# Shaping a nanobody against a bleomycin resistance protein

A loop tyrosine stands out at this site on the target, a bleomycin resistance protein from Bacillaceae. The starting nanobody surrounds it with residues from CDR1, CDR2 and the framework.

Target sequence: MIIPIFRIFDIEKTHSFYIKYLGFKMDWKHQYEENMPFYFQVSLNDAVLHLSEHHGDSSPGSAIRIKINELKSYHSLLSEKEYSYSKPAVEKTPWGTIELTVIDPFSNKITFYEEIE

Starting binder: QVQLQESGGGLVQAGGSLRLSCAASGRTSGIPAMGWFRKAPGKEREFVAAIRLGSGSTYYADSVKGRFAFSRDNAKNTVYLQMNSLKPEDTAVYYCVAPAPVRYSSGSYSLEEYWGQGTQVTVSS

Structure prediction before any mutation:
């Protein structure tokens, strides 16, 4: 199993984007001491992601792809939320997927995709 | 499970030095950091120092900055805390701590903290 690490810079923006908007579950958080950087694990179905305020754990602007089922239903759920004025769209690819790309407040990208037959 | 074993404690005169070791064994893959806490009689447990095992970044409590230094030996899964210019206030039991992610058979996740038994450091004036 591979667990990507995304660089983050703001806890409230992280919670609003990953938990409230994208619907990730907060699995756990870690902080060495009060006022030190946080490190989080979040999950959505089988996908597990780490989010780190620690410099050196990752660089901002990373990108991942997450395979999901029922992408159009997920897109409908995101479209009902008032997270952003710019709404992501579902796009069909010539290689047999439908895809939805979101960008977090720190320029990290997630492409959710579903294989179509 | 993770087991942590501290060593290197002892009695030393003020101004002296000690080097603490913490060796990790068991299910050690995926541990993101290792750290030291200390407990003196009549005081709450206090953060001393930590190291990120991936990046090597270190963190120190203000009370020990400039006097304590971390290093590690990845081949032995061991971290070291070099303690210089020791003061009587540094007298405490020092604990090695490692946070380790756990996935339960239910599919739920948690972060478990594993603690060593502690090693006594005594600084005499």
């Amino acid at each position: 199993m591979i667990i990507p690490i995304f660089r983050i810079f703001d806890i409230e923006k992280t919670h609003s984007f990953y938990i409230k908007y994208l619907g990730f579950k907060m699995d756990w958080k870690h902080q060495y001491e009060e006022n030190m950087p946080f490190y989080f694990q979040v999950s959505l179905n089988d996908a597990v992601l780490h989010l780190s305020e620690h410099h050196g754990d990752s660089s901002p602007g990373s990108a991942i792809r997450i395979k999901i089922n029922e992408l159009k239903s997920y897109h409908s759920l995101l479209s009902e939320k008032e997270y952003s004025y710019s709404k992501p769209a579902v796009e069909k690819t010539p290689w047999g997927t439908i895809e939805l790309t979101v960008i977090d407040p720190f320029s990290n990208k997630i492409t959710f995709y579903e294989e179509i037959e | 499970q993770v087991q942590l074993q501290e060593s290197g404690g002892g009695l030393v005169q003020a101004g002296g030095s000690l080097r603490l070791s913490c060796a990790a064994s068991g299910r050690t893959s995926g541990i993101p950091a290792m750290g030291w806490f200390r407990k003196a009689p009549g005081k709450e447990r206090e953060f001393v120092a930590a190291i990120r095992l991936g990046s090597g970044s270190t963190y120190y409590a203000d009370s020990v900055k400039g006097r304590f230094a971390f290093s590690r030996d990845n081949a032995k899964n061991t971290v070291y805390l070099q303690m210089n210019s020791l003061k009587p206030e540094d007298t405490a039991v020092y604990y090695c701590v490692a946070p380790a992610p756990v996935r339960y058979s239910s599919g739920s996740y948690s972060l478990e903290e594993y603690w060593g038994q502690g090693t006594q450091v005594t600084v005499s004036s």

Numbering runs sequentially along each chain, without an antibody scheme. The tyrosine is target Y32. The binder's CDR2 also meets target H54, G56 and D57, while CDR3 lies across strands bearing target W28 and H30.

All structures, and all verdicts on binding, are computed rather than measured. Every swap is made in the binder, on the parent sequence, meaning the best design so far.

## P32F

The predicted interface with P32F is likely better than that of the parent sequence. Proline has no lasting target contact, whereas phenylalanine rests against target W28, H30 and Y39. Its ring plausibly covers an aromatic patch that proline cannot reach. This variant becomes the parent.

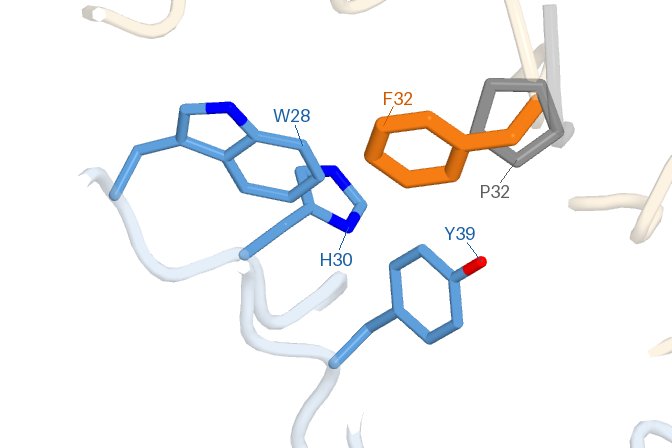
P32F, with the old side chain in gray, the new one in orange, and target W28, H30 and Y39 in blue. In every panel, a dashed line is a polar contact in that particular model; the text follows the consensus of the predictions, so the two can differ.

## F32P and Y59F

The modelled grip of the F32P, Y59F variant loosens sharply. No reliable pose emerges. The swaps remove the newly added ring and the hydroxyl of binder Y59, a residue that hydrogen-bonds to target H54. Only Y59F separates this variant from the start, suggesting that the hydroxyl matters. The parent stays.

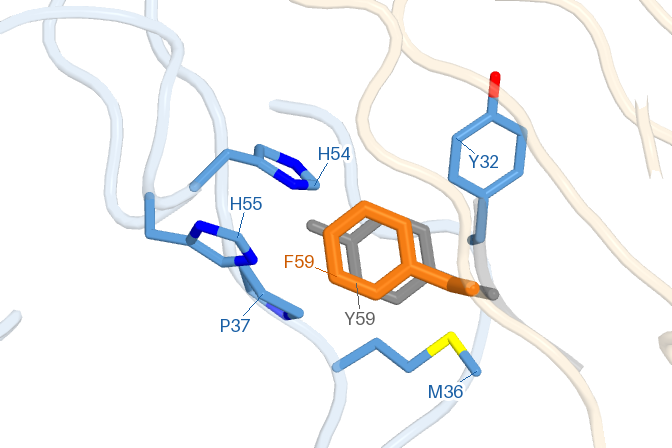
Y59F near target Y32, M36, P37 and H54.

## M34V, R52K and S110G

With M34V, R52K and S110G, binding is expected to increase. Lysine keeps arginine's salt bridge to target D57 but gives up contact with target Y32 and a hydrogen bond to target H54. The backbones of binder A33 and G35 now hydrogen-bond to target Y32, perhaps because the slimmer lysine lets it settle against CDR1. Binder V34 and G110 only graze the target. Credit cannot be divided, and all three swaps carry forward.

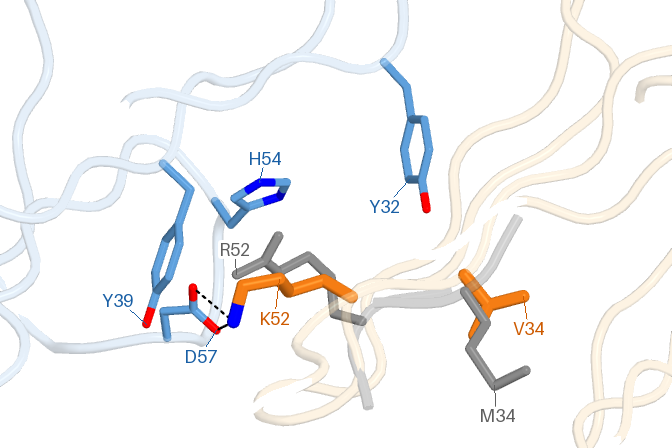
R52K and M34V with target Y32, Y39, H54 and D57.

## A33S and S57K

A33S with S57K improves predicted binding. Serine keeps alanine's contact with target Y32 and hydrogen-bonds to it through the side chain, where alanine uses its backbone. The backbone of binder V34 bonds to it too. Binder K57 only brushes target H55, losing serine's hydrogen bond to that residue's backbone. The richer network around the tyrosine may explain the gain, though neither swap is tested alone. Both join the parent sequence.

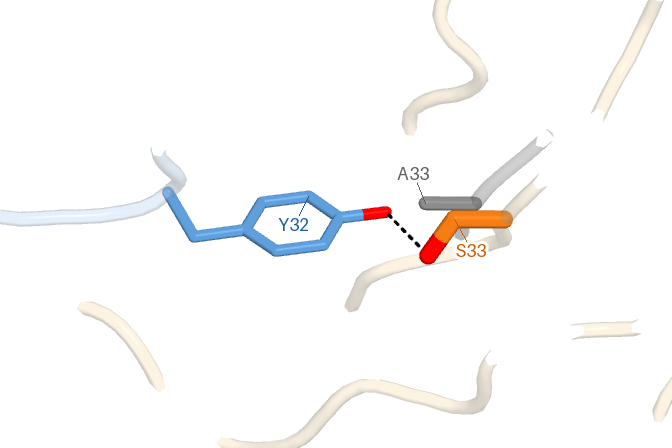
A33S beside target Y32.

## Y59F and G110L

After Y59F and G110L, the modelled interface is plausibly far less stable. Phenylalanine still lies against target M36, P37 and H54 but lacks the hydrogen bond to H54. Leucine, like glycine before it, scarcely reaches the target. The missing hydroxyl is a suspect, although leucine could also strain CDR3. Neither swap is kept.

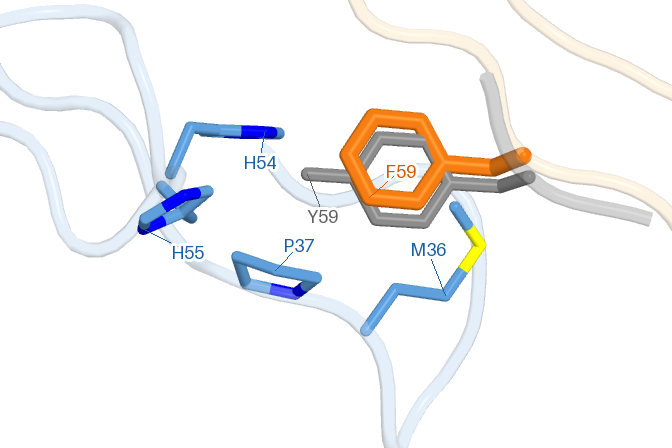
Y59F with target M36, P37, H54 and H55.

## Y59F and L111M

The predicted interface with Y59F and L111M is likely much worse than the parent's. Methionine preserves leucine's contacts with target W28 and H30, while binder position 59 loses its bond to target H54 and its contact with P37. This again suggests that a ring alone is insufficient there. The parent stands.

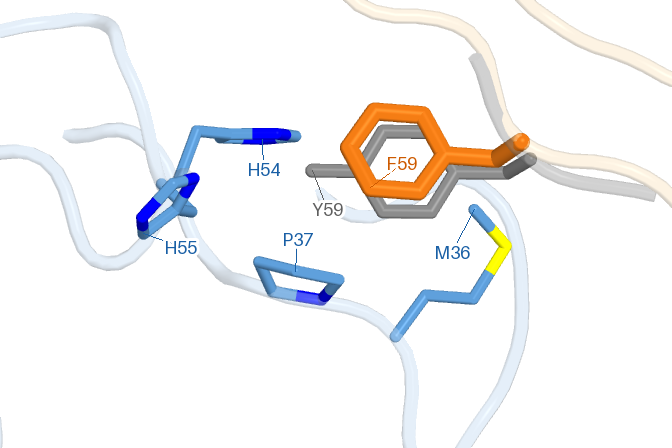
Y59F alongside target M36, P37 and H54.

## G35P and P99G

The computed grip of the G35P, P99G variant loosens greatly. Without a dependable pose, the reasons are conjecture. Proline lacks the backbone NH that binder G35 may offer target Y32, and glycine removes the rigid ring that meets target H30. Both swaps are dropped.

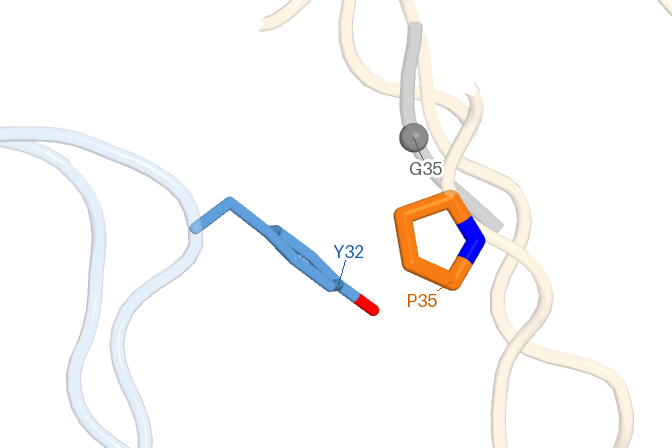
G35P beside target Y32.

## F32L, S33R and L111Y

With F32L, S33R and L111Y, binding is expected to fall steeply. The binder cannot be placed with confidence. Leucine removes the ring on the target's aromatic patch, arginine may crowd target Y32, and tyrosine may be too bulky beside target W28 and H30. None is retained.

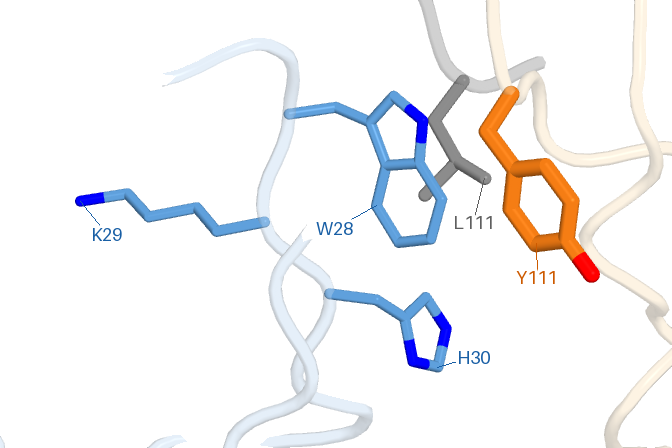
L111Y laid onto the parent's pose, near target W28, K29 and H30.

## Y59Q and L111I

Y59Q with L111I weakens predicted binding. Glutamine touches target M36 but lets go of P37 and H54, while isoleucine keeps leucine's partners. The loss therefore probably arises at binder position 59, and new contacts from binder K57 and V97 do not offset it. The parent is unchanged.

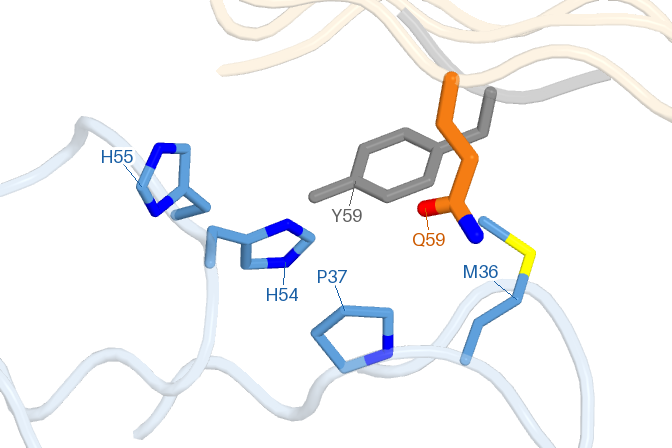
Y59Q with target M36, P37 and H54.

## V34W and P99Q

After V34W and P99Q, the computed interface is plausibly less stable. Glutamine trades proline's packing against target H30 for a hydrogen bond. Binder positions 34 and 35 lose their backbone bonds to target Y32, although binder I51 gains one. The bulky tryptophan may distort the tyrosine's pocket. The variant is set aside.

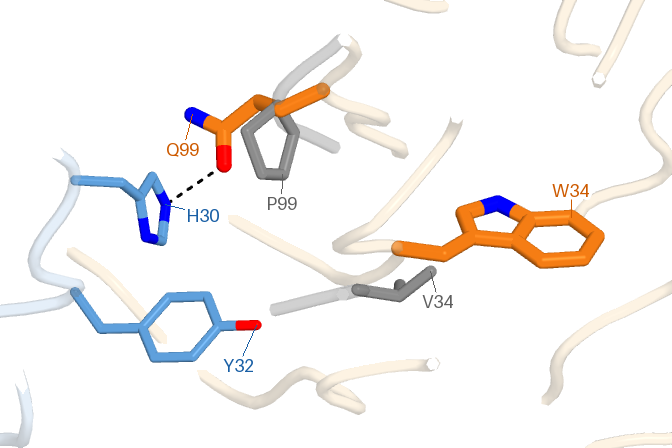
P99Q and V34W with target H30 and Y32.

## F32H, G35E and Y59L

The predicted interface with F32H, G35E and Y59L is likely far poorer than the parent's. No trustworthy pose is available to show why. Histidine brings polarity to the aromatic patch, glutamate adds bulk and charge near target Y32, and leucine has no hydroxyl for target H54. The parent remains.

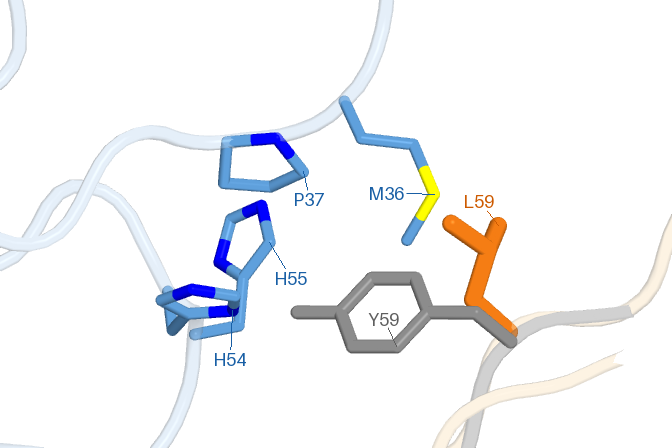
Y59L laid onto the parent's pose, near target M36, P37 and H54.

## Y59R

The modelled grip of the Y59R variant loosens. Arginine still reaches target M36 and P37 but neither touches nor hydrogen-bonds to H54. This lone swap shows that the predictions prefer tyrosine here, probably for its fit to that histidine. Tyrosine stays.

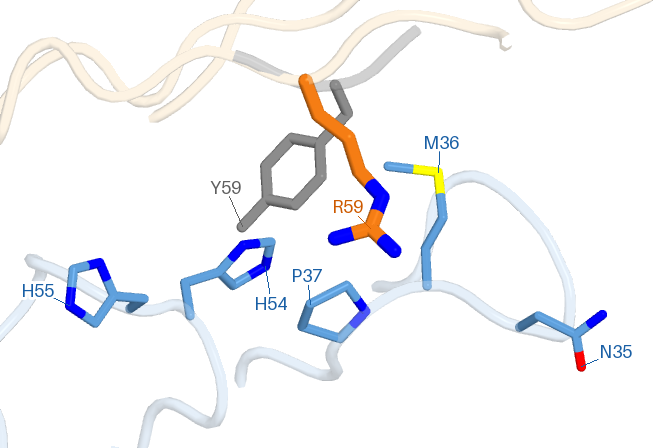
Y59R among target M36, P37, H54 and H55.

## K52S, P99S and E113T

With K52S, P99S and E113T, binding is expected to decrease markedly. The salt bridge to target D57 disappears, as do the hydrogen bonds from binder positions 33 to 35 to target Y32. Binder S99 bonds to target H30 in place of packing, and position 113 loses its faint contact there. New hydrogen bonds from binder I51 and S55 apparently cannot compensate. All three swaps are discarded.

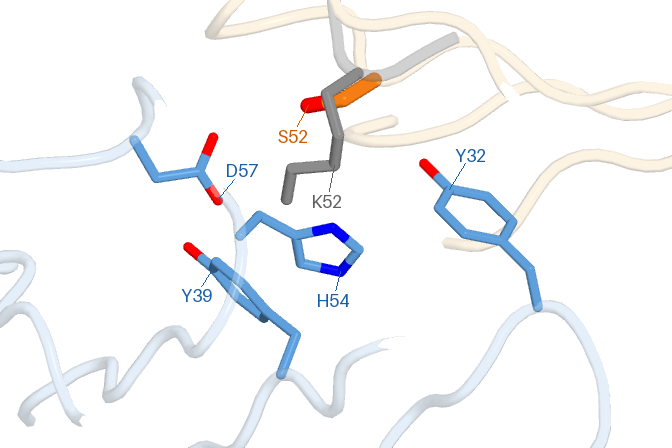
K52S with target Y32, Y39, H54 and D57.

## S55D, Y109R and L111G

Together, S55D, Y109R and L111G greatly weaken predicted binding. The pose is uncertain, so only chemistry offers clues. Aspartate may repel target D57, arginine replaces a ring lying on target D27, Q41 and V48, and glycine leaves no side chain for target W28 and H30. The parent is kept.

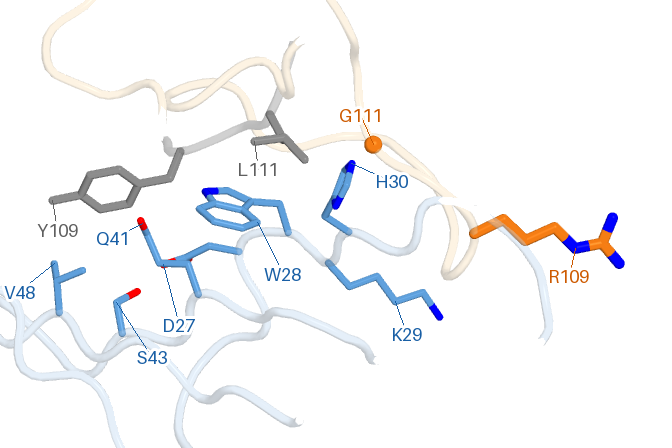
Y109R and L111G laid onto the parent's pose, near target D27, W28, H30, Q41 and V48.

## Y59Q and Y109L

After Y59Q and Y109L, the modelled interface is plausibly less stable. Glutamine again loses target H54. Leucine holds target D27 but no longer reaches Q41 or V48, suggesting that this strand surface suits a broad ring, though its share of the loss is unknown. Neither swap carries forward.

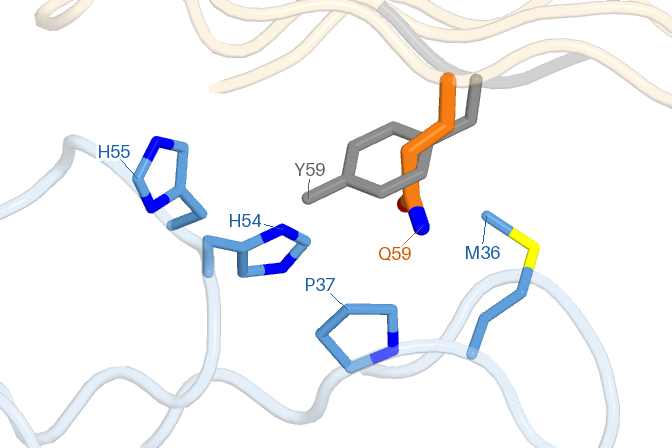
Y59Q beside target M36, P37 and H54.

## P99M and P101L

The predicted interface with P99M and P101L is likely much worse than the parent's. Methionine still meets target H30, but binder position 101 moves from target W28 to H50, and binder F32 leaves the aromatic patch entirely. The prolines may hold CDR3 in a shape that lets CDR1 seat properly. Both prolines stay.

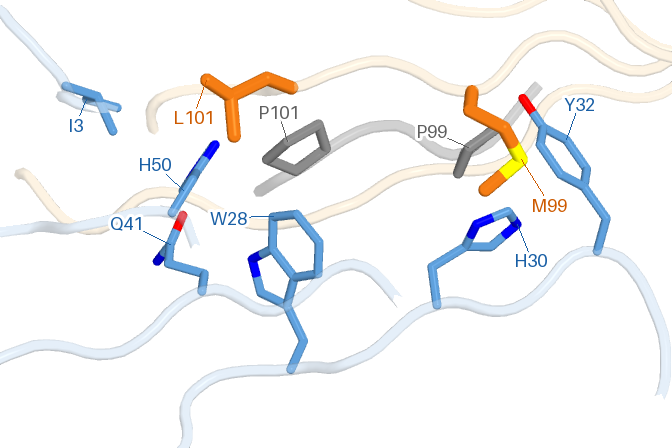
P101L and P99M with target W28, H30 and H50.

## S33N and G35V

The computed grip of the S33N, G35V variant loosens drastically. Asparagine still hydrogen-bonds to target Y32, but valine now presses against that ring, and the backbone bonds from binder positions 34 and 35 vanish. Binder F37 also loses touch with the tyrosine. Valine probably fills space that glycine leaves open, although asparagine may contribute. The parent is retained.

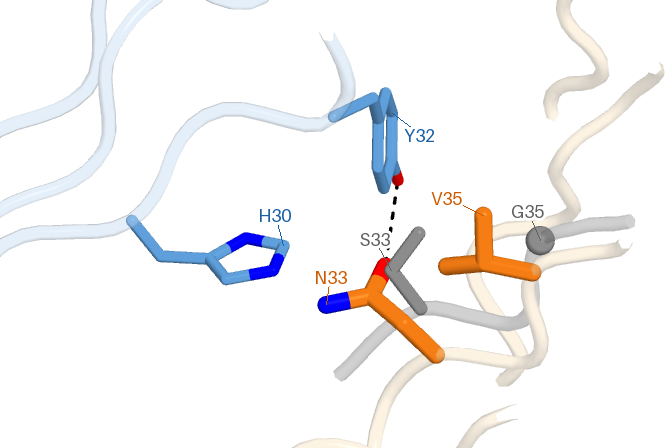
S33N and G35V with target H30 and Y32.

## The final design

The best design carries P32F, A33S, M34V, R52K, S57K and S110G. It is predicted to bind far better than the start, with a confidently modelled interface.

Final binder: QVQLQESGGGLVQAGGSLRLSCAASGRTSGIFSVGWFRKAPGKEREFVAAIKLGSGKTYYADSVKGRFAFSRDNAKNTVYLQMNSLKPEDTAVYYCVAPAPVRYSSGSYGLEEYWGQGTQVTVSS

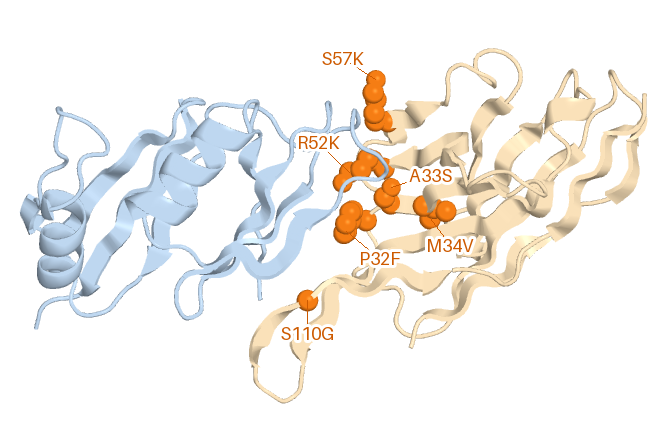
The final complex, with the target in pale blue, the binder in pale orange and side chains that differ from the start as orange spheres.

## What this target wants

The predictions favor a close-fitting pocket for target Y32. A small polar serine at binder position 33 and the backbones of V34 and G35 supply hydrogen bonds, while binder F37, F47 and A50 provide nonpolar walls.

The clearest preferences, each backed by a single swap, are phenylalanine at binder position 32, against target W28, H30 and Y39, and tyrosine at position 59, offering both ring and hydroxyl to target H54.

Combined swaps suggest keeping a positive side chain at binder position 52 opposite target D57, prolines at 99 and 101, a broad ring at 109 and a medium-sized hydrophobic residue at 111. They also argue against replacing binder G35, adding bulk at 33 or 34, or trading the CDR3 prolines for more flexible residues, even ones that bring a new hydrogen bond.